# Mutating a minibinder against ERCC4 domain-containing protein EP364R

Target, ERCC4 domain-containing protein EP364R: MLIQVDTREKPSQTERIFEHFDNQGVQYLIKKLDVGDYMSFSNIKCAIDRKQSIGEYAVNMGADHARFKREMIRANENGIKLIFLIEDDKIKSIEDVKKWWNPNSMFHQRFMTGEMLYKGMNTQIERYGVEFHFCKKEETGYRIVELLKENGG

Starting binder: MRDYEFYAVLDPGEFDPENVDPVPVDPEKVELPDDPNIAYFLFWDKKRGRVFLAYFDPEGFDIYPVAYAEVDDDFDAEELYNGLMEFIRERR

Predicted structure:
Amino acid sequence: MLIQVDTREKPSQTERIFEHFDNQGVQYLIKKLDVGDYMSFSNIKCAIDRKQSIGEYAVNMGADHARFKREMIRANENGIKLIFLIEDDKIKSIEDVKKWWNPNSMFHQRFMTGEMLYKGMNTQIERYGVEFHFCKKEETGYRIVELLKENGG
Amino acid sequence: MRDYEFYAVLDPGEFDPENVDPVPVDPEKVELPDDPNIAYFLFWDKKRGRVFLAYFDPEGFDIYPVAYAEVDDDFDAEELYNGLMEFIRERR
């Protein structure tokens, strides 16, 4: 499998992901992507968008909403299945997101509640056909490969 | 409260989400809404010298402007947030 990695994925933030690719014999290259962060060369109609936390996702919905919405519109217009992979130590499902609370948001956007995120996720699924998956940071590389393979990568 | 002028948004076209920058607000310095389903944000239109207060609707999946302040390049985000929130509360 050969994976395209978006130029905005910094090595200092993704070192463990690339280490996993190397250990599994998965090749990758850096390329600017219009949708998502990870895409297989074998199927350009599926893209993984990695969120380093529920907090990052909350910022996308709120302060960065226009940019976030544009990505989903681009994915739909190009027939690309967009999969959000959200890193969290405890959250395993959209239902678990309702309980999320982070009073120490480093993005100054902690106004968002777990209930708001839950409702927004369901709207995104219904309107844009996206998927949400959750994993721990040490699992991210494995989950990227698994999700891309499951979707024709 | 400093010398800010506040205005209601009467025409949503006054707010262009493609041409504004989000303004960070320290949640410890502002009074958050009681309703857990309402979140307000500040967006700065530098070209027009306006800071908008807008809310996010998770079910509509959209941002809706409700008020703005006229500003120069030197404004206090938390004062604007609190002032704009009071402004819209009083207009109800």
């Amino acid at each position: 499998m050969l994976i395209q990695v978006d130029t905005r994925e910094k090595p200092s933030q993704t070192e463990r992901i690339f280490e996993h690719f190397d250990n599994q014999g998965v090749q990758y290259l850096i390329k600017k992507l219009d949708v998502g962060d990870y895409m297989s060369f074998s199927n350009i109609k599926c893209a993984i968008d990695r969120k380093q936390s529920i907090g990052e996702y909350a910022v996308n919905m709120g302060a960065d909403h226009a940019r976030f919405k544009r990505e989903m519109i681009r994915a739909n217009e190009n027939g690309i299945k967009l999969i959000f992979l959200i890193e969290d130590d405890k959250i395993k499902s959209i239902e678990d997101v309702k309980k999320w609370w982070n009073p120490n948001s480093m993005f100054h956007q902690r106004f968002m509640t777990g209930e708001m995120l839950y409702k927004g996720m369901n709207t995104q699924i219904e309107r844009y056909g996206v998927e949400f998956h959750f994993c721990k940071k040490e699992e991210t590389g494995y989950r990227i490969v698994e999700l891309l393979k499951e979707n024709g990568g | 409260m400093r010398d800010y002028e506040f205005y209601a948004v009467l025409d949503p076209g006054e707010f262009d989400p493609e041409n504004v920058d989000p303004v960070p607000v320290d949640p410890e310095k502002v009074e958050l809404p009681d309703d857990p389903n309402i979140a307000y944000f500040l967006f700065w239109d530098k070209k027009r010298g306006r800071v908008f207060l807008a809310y996010f609707d998770p079910e509509g999946f959209d941002i809706y402007p409700v008020a703005y302040a006229e500003v120069d390049d030197d404004f206090d985000a938390e004062e604007l947030y609190n002032g704009l929130m009071e402004f819209i509360r009083e207009r109800r």

All structures and changes in binding described here are computed predictions, not measurements.

## Trial 1: L32G/F56M/F61H

Binder L32 rests on target F111, and binder F56 on target M61, H65 and M112. Binder F61 nestles among helical target residues, including M61, H65, F68 and Y128. With L32G/F56M/F61H included, the binder is predicted to fall far short of the starting design, which remains the current lead. No reliable pose emerges. Lost hydrophobic packing is a plausible cause, but no single mutation can be blamed.

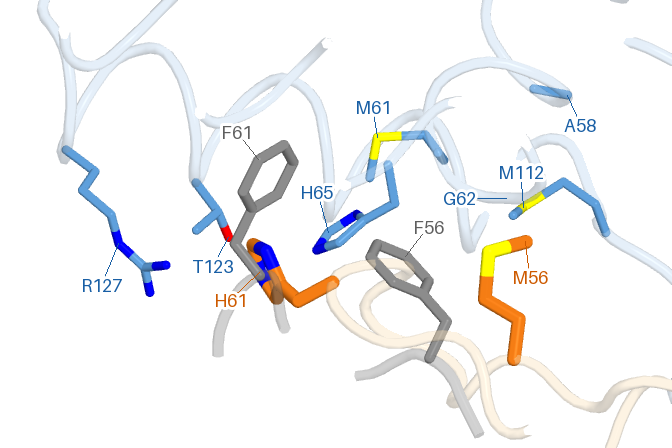
Binder F61H and F56M (old side chains gray, new ones orange) near target M61, H65, M112 and T123 (blue). These views use one predicted model apiece and draw its polar contacts as dashes; the text follows the consensus of the predictions, so the two can differ.

## Trial 2: D26Q/E59D/F61Y

Two binder loop residues change along with F61: D26, which has no steady contact, and E59, which forms a salt bridge with target K119. Under D26Q/E59D/F61Y, the modelled interface becomes much weaker, and the set is dropped. The pose is uncertain, though the tyrosine hydroxyl or the shorter acid may fit poorly.

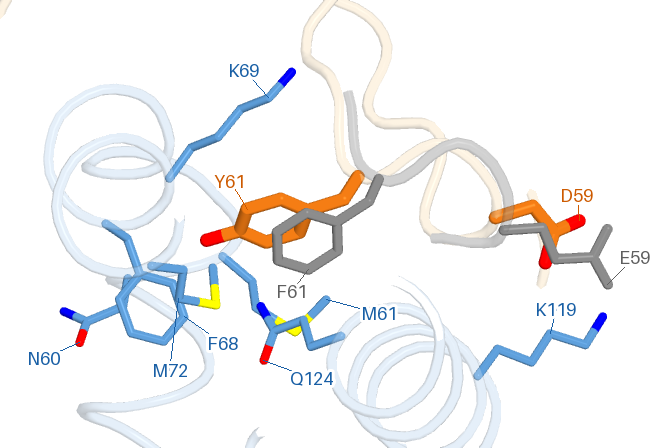
Binder F61Y and E59D near target M61, F68, M72 and K119.

## Trial 3: F56I

Binder F56, on strand 3, covers target M61, H65 and M112. In this model, F56I appears to leave the binder far worse at binding, so phenylalanine stays. New contacts cannot be assigned. Isoleucine is also hydrophobic, which suggests that the ring's size or flat shape matters.

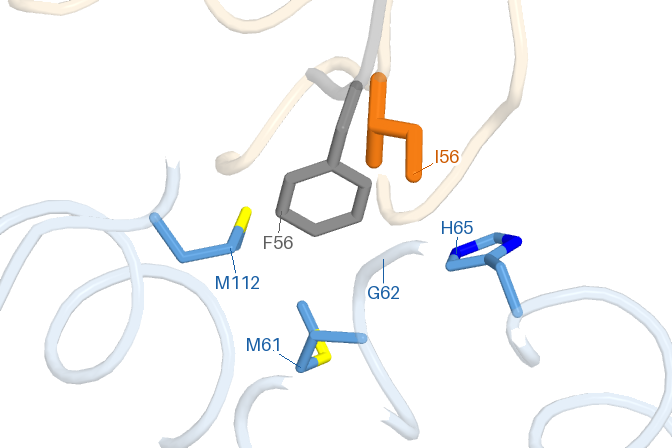
Binder F56I near target M61, G62, H65 and M112.

## Trial 4: V25F/P58L/F61D

In the binder's loops, V25 touches target F111, and P58 touches target M116 and K119; binder F61 fills its pocket. If V25F/P58L/F61D is made, predicted binding is far poorer, and the current lead stands. The variant has no dependable pose. Burying a charged aspartate is probably costly, although the other mutations may contribute.

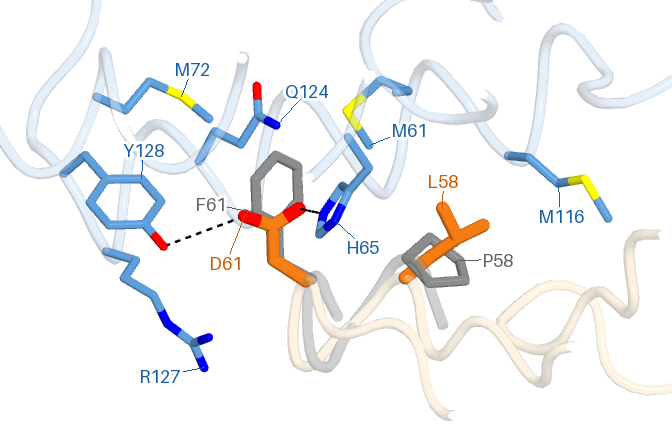
Binder F61D and P58L near target M61, H65, M116 and Y128.

## Trial 5: V25S/F56T/D62S

Small polar residues replace binder V25, F56 and D62, the last a strand 4 residue paired with target K69. For V25S/F56T/D62S, the model expects binding to fall sharply, and none is kept. The binder cannot be placed with confidence, perhaps because it gives up nonpolar surface and a salt bridge together.

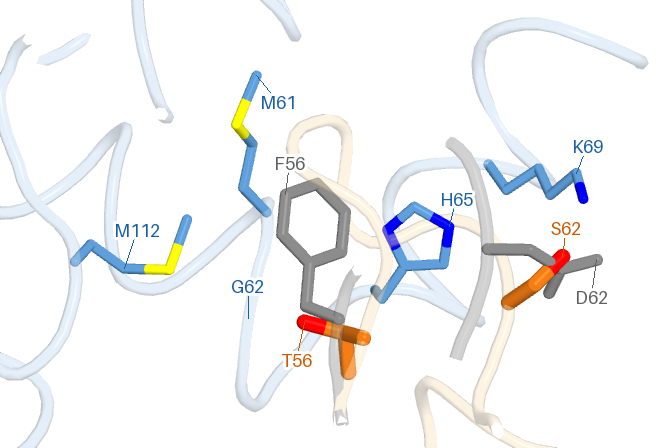
Binder F56T and D62S, laid onto the earlier pose, near target M61, H65, K69 and M112.

## Trial 6: E18D

Binder loop residue E18 lies against target R70 and forms a salt bridge with it. With E18D included, the binder is expected to track the current lead closely, and glutamate is retained. Aspartate loses the packing but keeps the salt bridge, while binder F41 gains contact with target A63. Charge seems to matter more than length here.

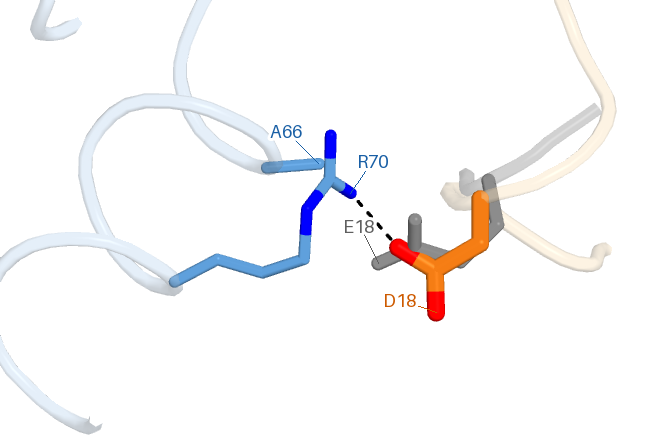
Binder E18D near target A66 and R70.

## Trial 7: F61V

From strand 4, binder F61 reaches target M61, F68, M72 and Y128, among others. Under F61V, the predicted interface becomes weaker, so the mutation is discarded. No trustworthy pose results, but valine is probably too short to fill this largely hydrophobic pocket.

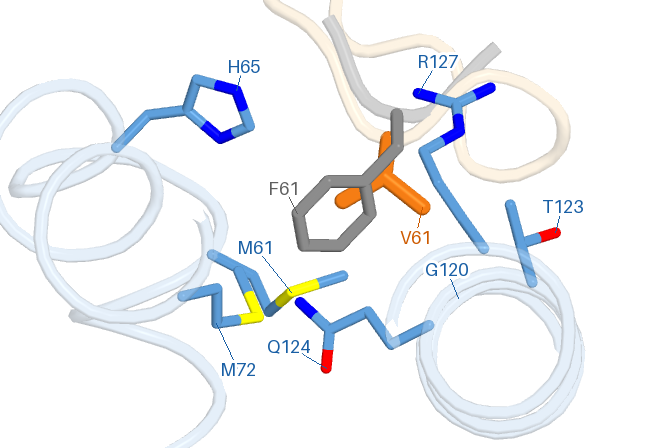
Binder F61V near target M61, H65, M72 and T123.

## Trial 8: P58Y

Binder P58 sits against target M116 and K119, with a backbone hydrogen bond to target T123. In this model, P58Y appears to leave the binder worse at binding, and proline stays. The new contacts are unresolved. Tyrosine may crowd the site or loosen a loop that proline holds in shape.

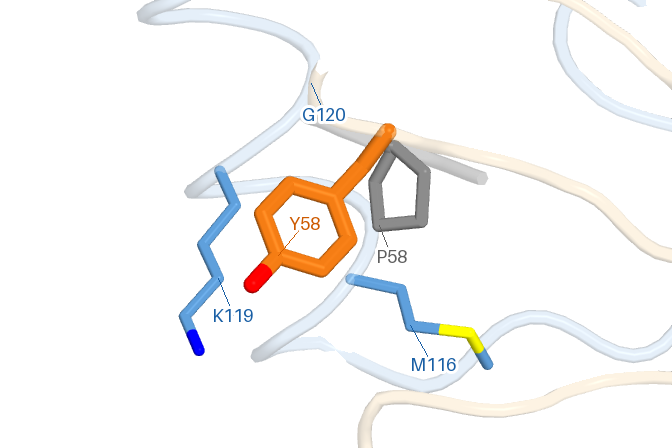
Binder P58Y near target M116, K119 and G120.

## Trial 9: P22G

Binder loop residue P22 touches target A63. If P22G is made, binding is predicted to be better, and this variant becomes the current lead.

Glycine makes no steady contact, but the pose shifts. Binder L42 gains packing and a backbone-to-backbone hydrogen bond with target R110, and binder F41 reaches target M116. Binder E18 loses its salt bridge, while binder V25 and P27 leave target F111 and R110, respectively. A more flexible loop may let the binder settle differently.

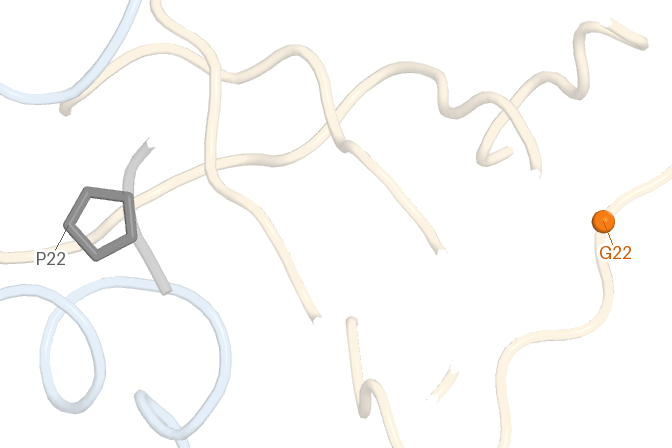
Binder P22G, with the old binder laid onto the new pose and no target residue close enough to draw.

## Trial 10: F56L

In the current lead, binder F56 lies against target M61 and M116. For F56L, the model expects binding to fall steeply, so F56 remains. There is no reliable pose. Since leucine and isoleucine both fare badly, this methionine-rich surface probably prefers a broad aromatic ring.

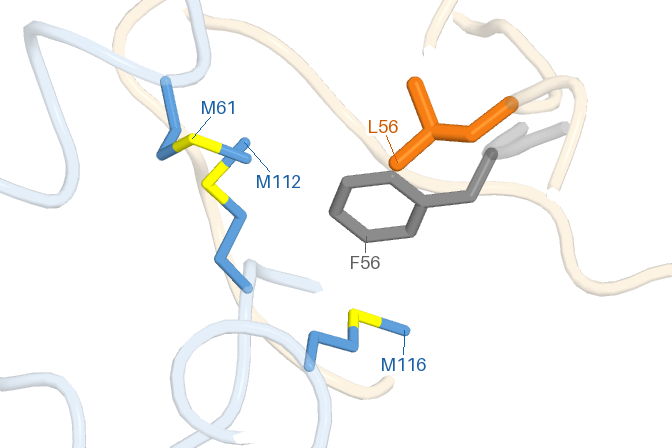
Binder F56L, laid onto the earlier pose, near target M61, M112 and M116.

## Trial 11: P58T/F61G/E78D

Binder P58 now makes a backbone hydrogen bond to target K119. Binder F61 occupies its pocket, and E78, on the binder's helix, pairs with target R110. With P58T/F61G/E78D included, the binder is predicted to underperform the current lead by a wide margin, and the set is rejected. Its placement is uncertain. Emptying the pocket is a likely cause, though this trial does not isolate it.

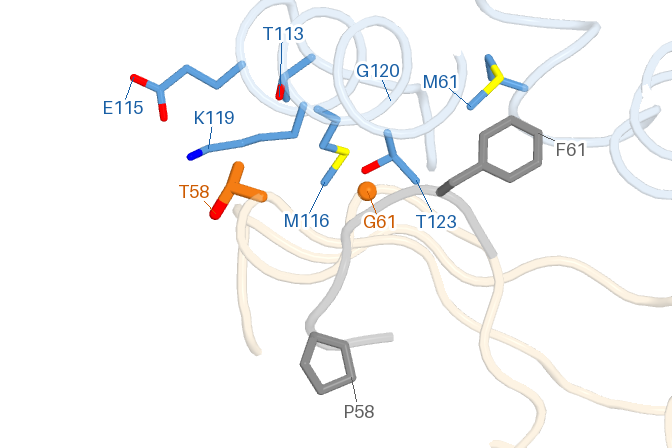
Binder F61G and P58T near target M61, M116, K119 and T123.

## Trial 12: E5K/L10E/D21E

Binder E5, on strand 1, and loop residues L10 and D21 make no steady contact with the target. Under E5K/L10E/D21E, the modelled interface becomes much stronger, and all three join the current lead.

Binder K5 and E10 stay off the interface, but E21 forms a salt bridge with target R70. The pose shifts again: binder P17 and V20 gain backbone hydrogen bonds to that arginine, and binder V25 returns to target F111. The contacts that binder F41 and L42 gained in trial 9 disappear. Glutamate's longer reach may explain the gain, but the credit belongs to the set.

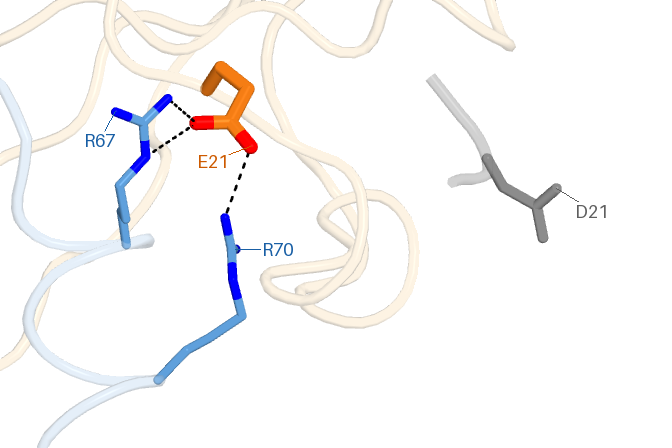
Binder D21E near target R67 and R70, with the old binder laid onto the new pose.

## Trial 13: E59D

Binder E59 lies along target K119 and pairs with its charge. In this model, E59D appears to leave the binder worse at binding, so glutamate stays. Aspartate keeps a backbone hydrogen bond to target T123 but loses the lysine, probably for lack of reach. Binder F61 also trades target K69 and M72 for G120.

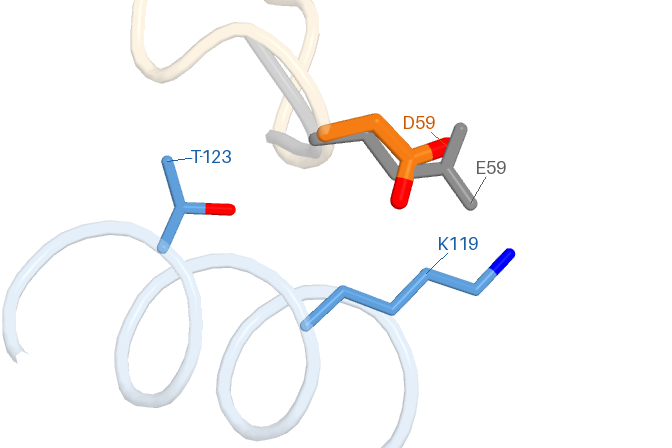
Binder E59D near target K119 and T123.

## Trial 14: G60A

Binder loop residue G60 makes a backbone hydrogen bond to target R127. If G60A is made, binding is expected to be better, and the variant becomes the current lead. The hydrogen bond persists, and binder F61 exchanges target M72 for G120. These contacts do not clearly explain the gain; alanine may steady the loop.

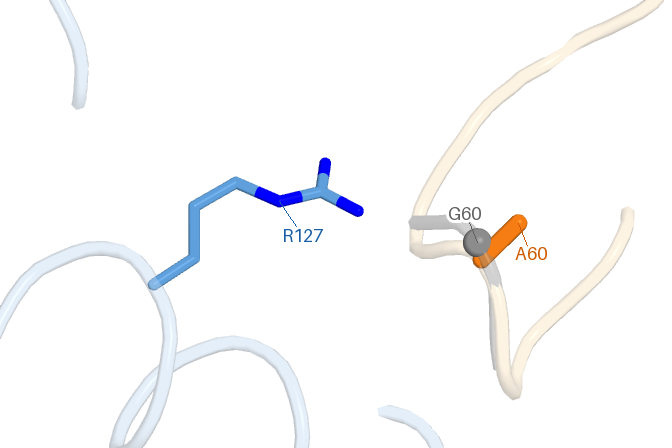
Binder G60A near target R127.

## Trial 15: P27G

Binder loop residue P27 rests on target F107, R110 and F111. For P27G, the model expects binding to fall a long way, and proline is kept.

Glycine holds none of these contacts. Binder P58 gains a backbone hydrogen bond to target T123, but binder E21 loses its salt bridge to target R70, and binder V25 and F56 leave target F111 and M116, respectively. This proline probably supplies both packing and useful stiffness.

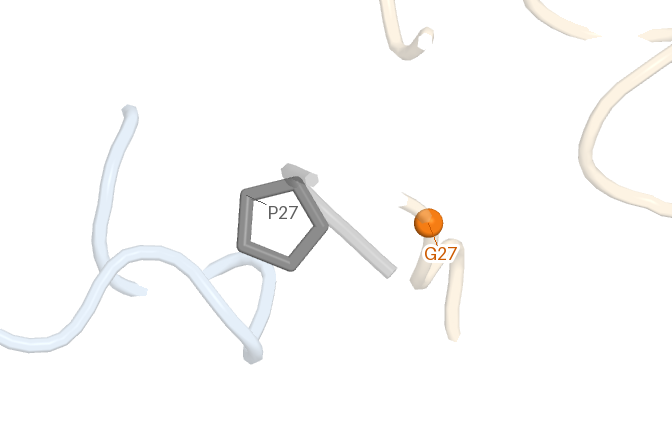
Binder P27G, with the old binder laid onto the new pose and no target residue near enough to show.

## Trial 16: P27L/L32A/F61Y

Binder P27 and L32 both touch target R110 and F111, while binder F61 sits in its pocket. With P27L/L32A/F61Y included, the binder is predicted to lag far behind the current lead, and the set is dropped.

Binder L27 touches target F107, H108 and F111, whereas binder A32 loses contact. Binder Y61 swaps target F68 for M72, and its backbone hydrogen bond moves from target H65 to R127. Binder A39 replaces V25 against target F111, and binder F56 leaves target M116. Disturbed packing at either site could be responsible.

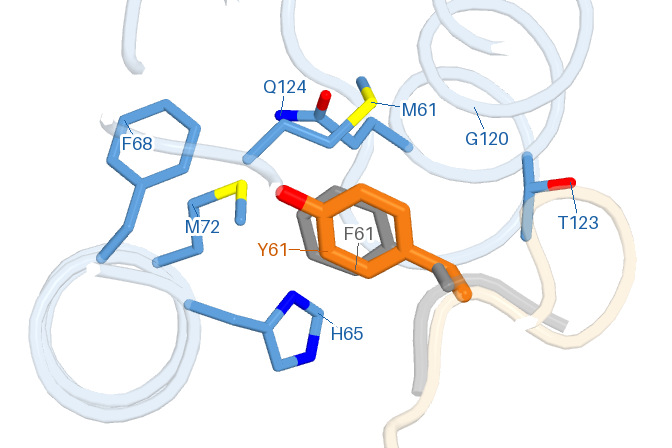
Binder F61Y near target M61, H65, F68 and M72.

## The final design: E5K/L10E/D21E/P22G/G60A

The best design overall comes from trial 14: MRDYKFYAVEDPGEFDPENVEGVPVDPEKVELPDDPNIAYFLFWDKKRGRVFLAYFDPEAFDIYPVAYAEVDDDFDAEELYNGLMEFIRERR

It is predicted to bind far better than the starting design, and its interface is modelled with confidence.

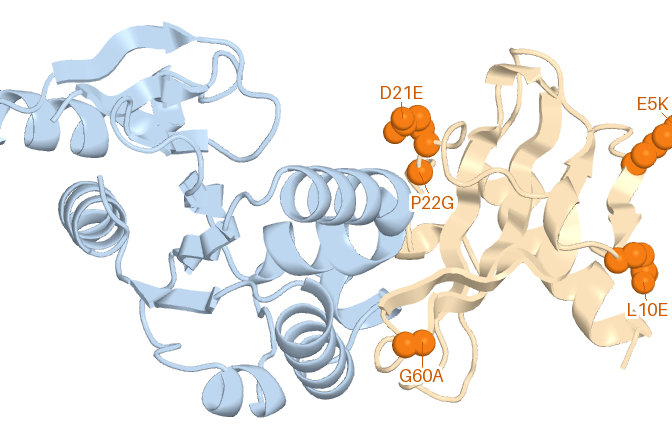
The final complex, with the target pale blue, the binder pale orange and the mutated side chains as orange spheres.

## What the target wants from a binder

The predictions favor phenylalanine at binder positions 56 and 61, the first against target M61, M112 and M116, and the second in the pocket lined by target H65, F68 and Y128. Target F111 gathers binder V25, P27, L32, F41 and Y81, suggesting a need for nonpolar surface there, although only P27 is tested alone.

Around this core, the predictions favor acidic side chains facing basic ones: binder E21 pairs with target R67 and R70, and binder D62 with target K69. Binder position 18 accepts either acid. Position 59 prefers glutamate, although its salt bridge is absent from the final model.

In the binder's loops, the predictions favor glycine at 22, alanine at 60 and proline at 27 and 58. They argue against branched aliphatic replacements at 56 and 61, a bulky tyrosine at 58, and glycine at 27.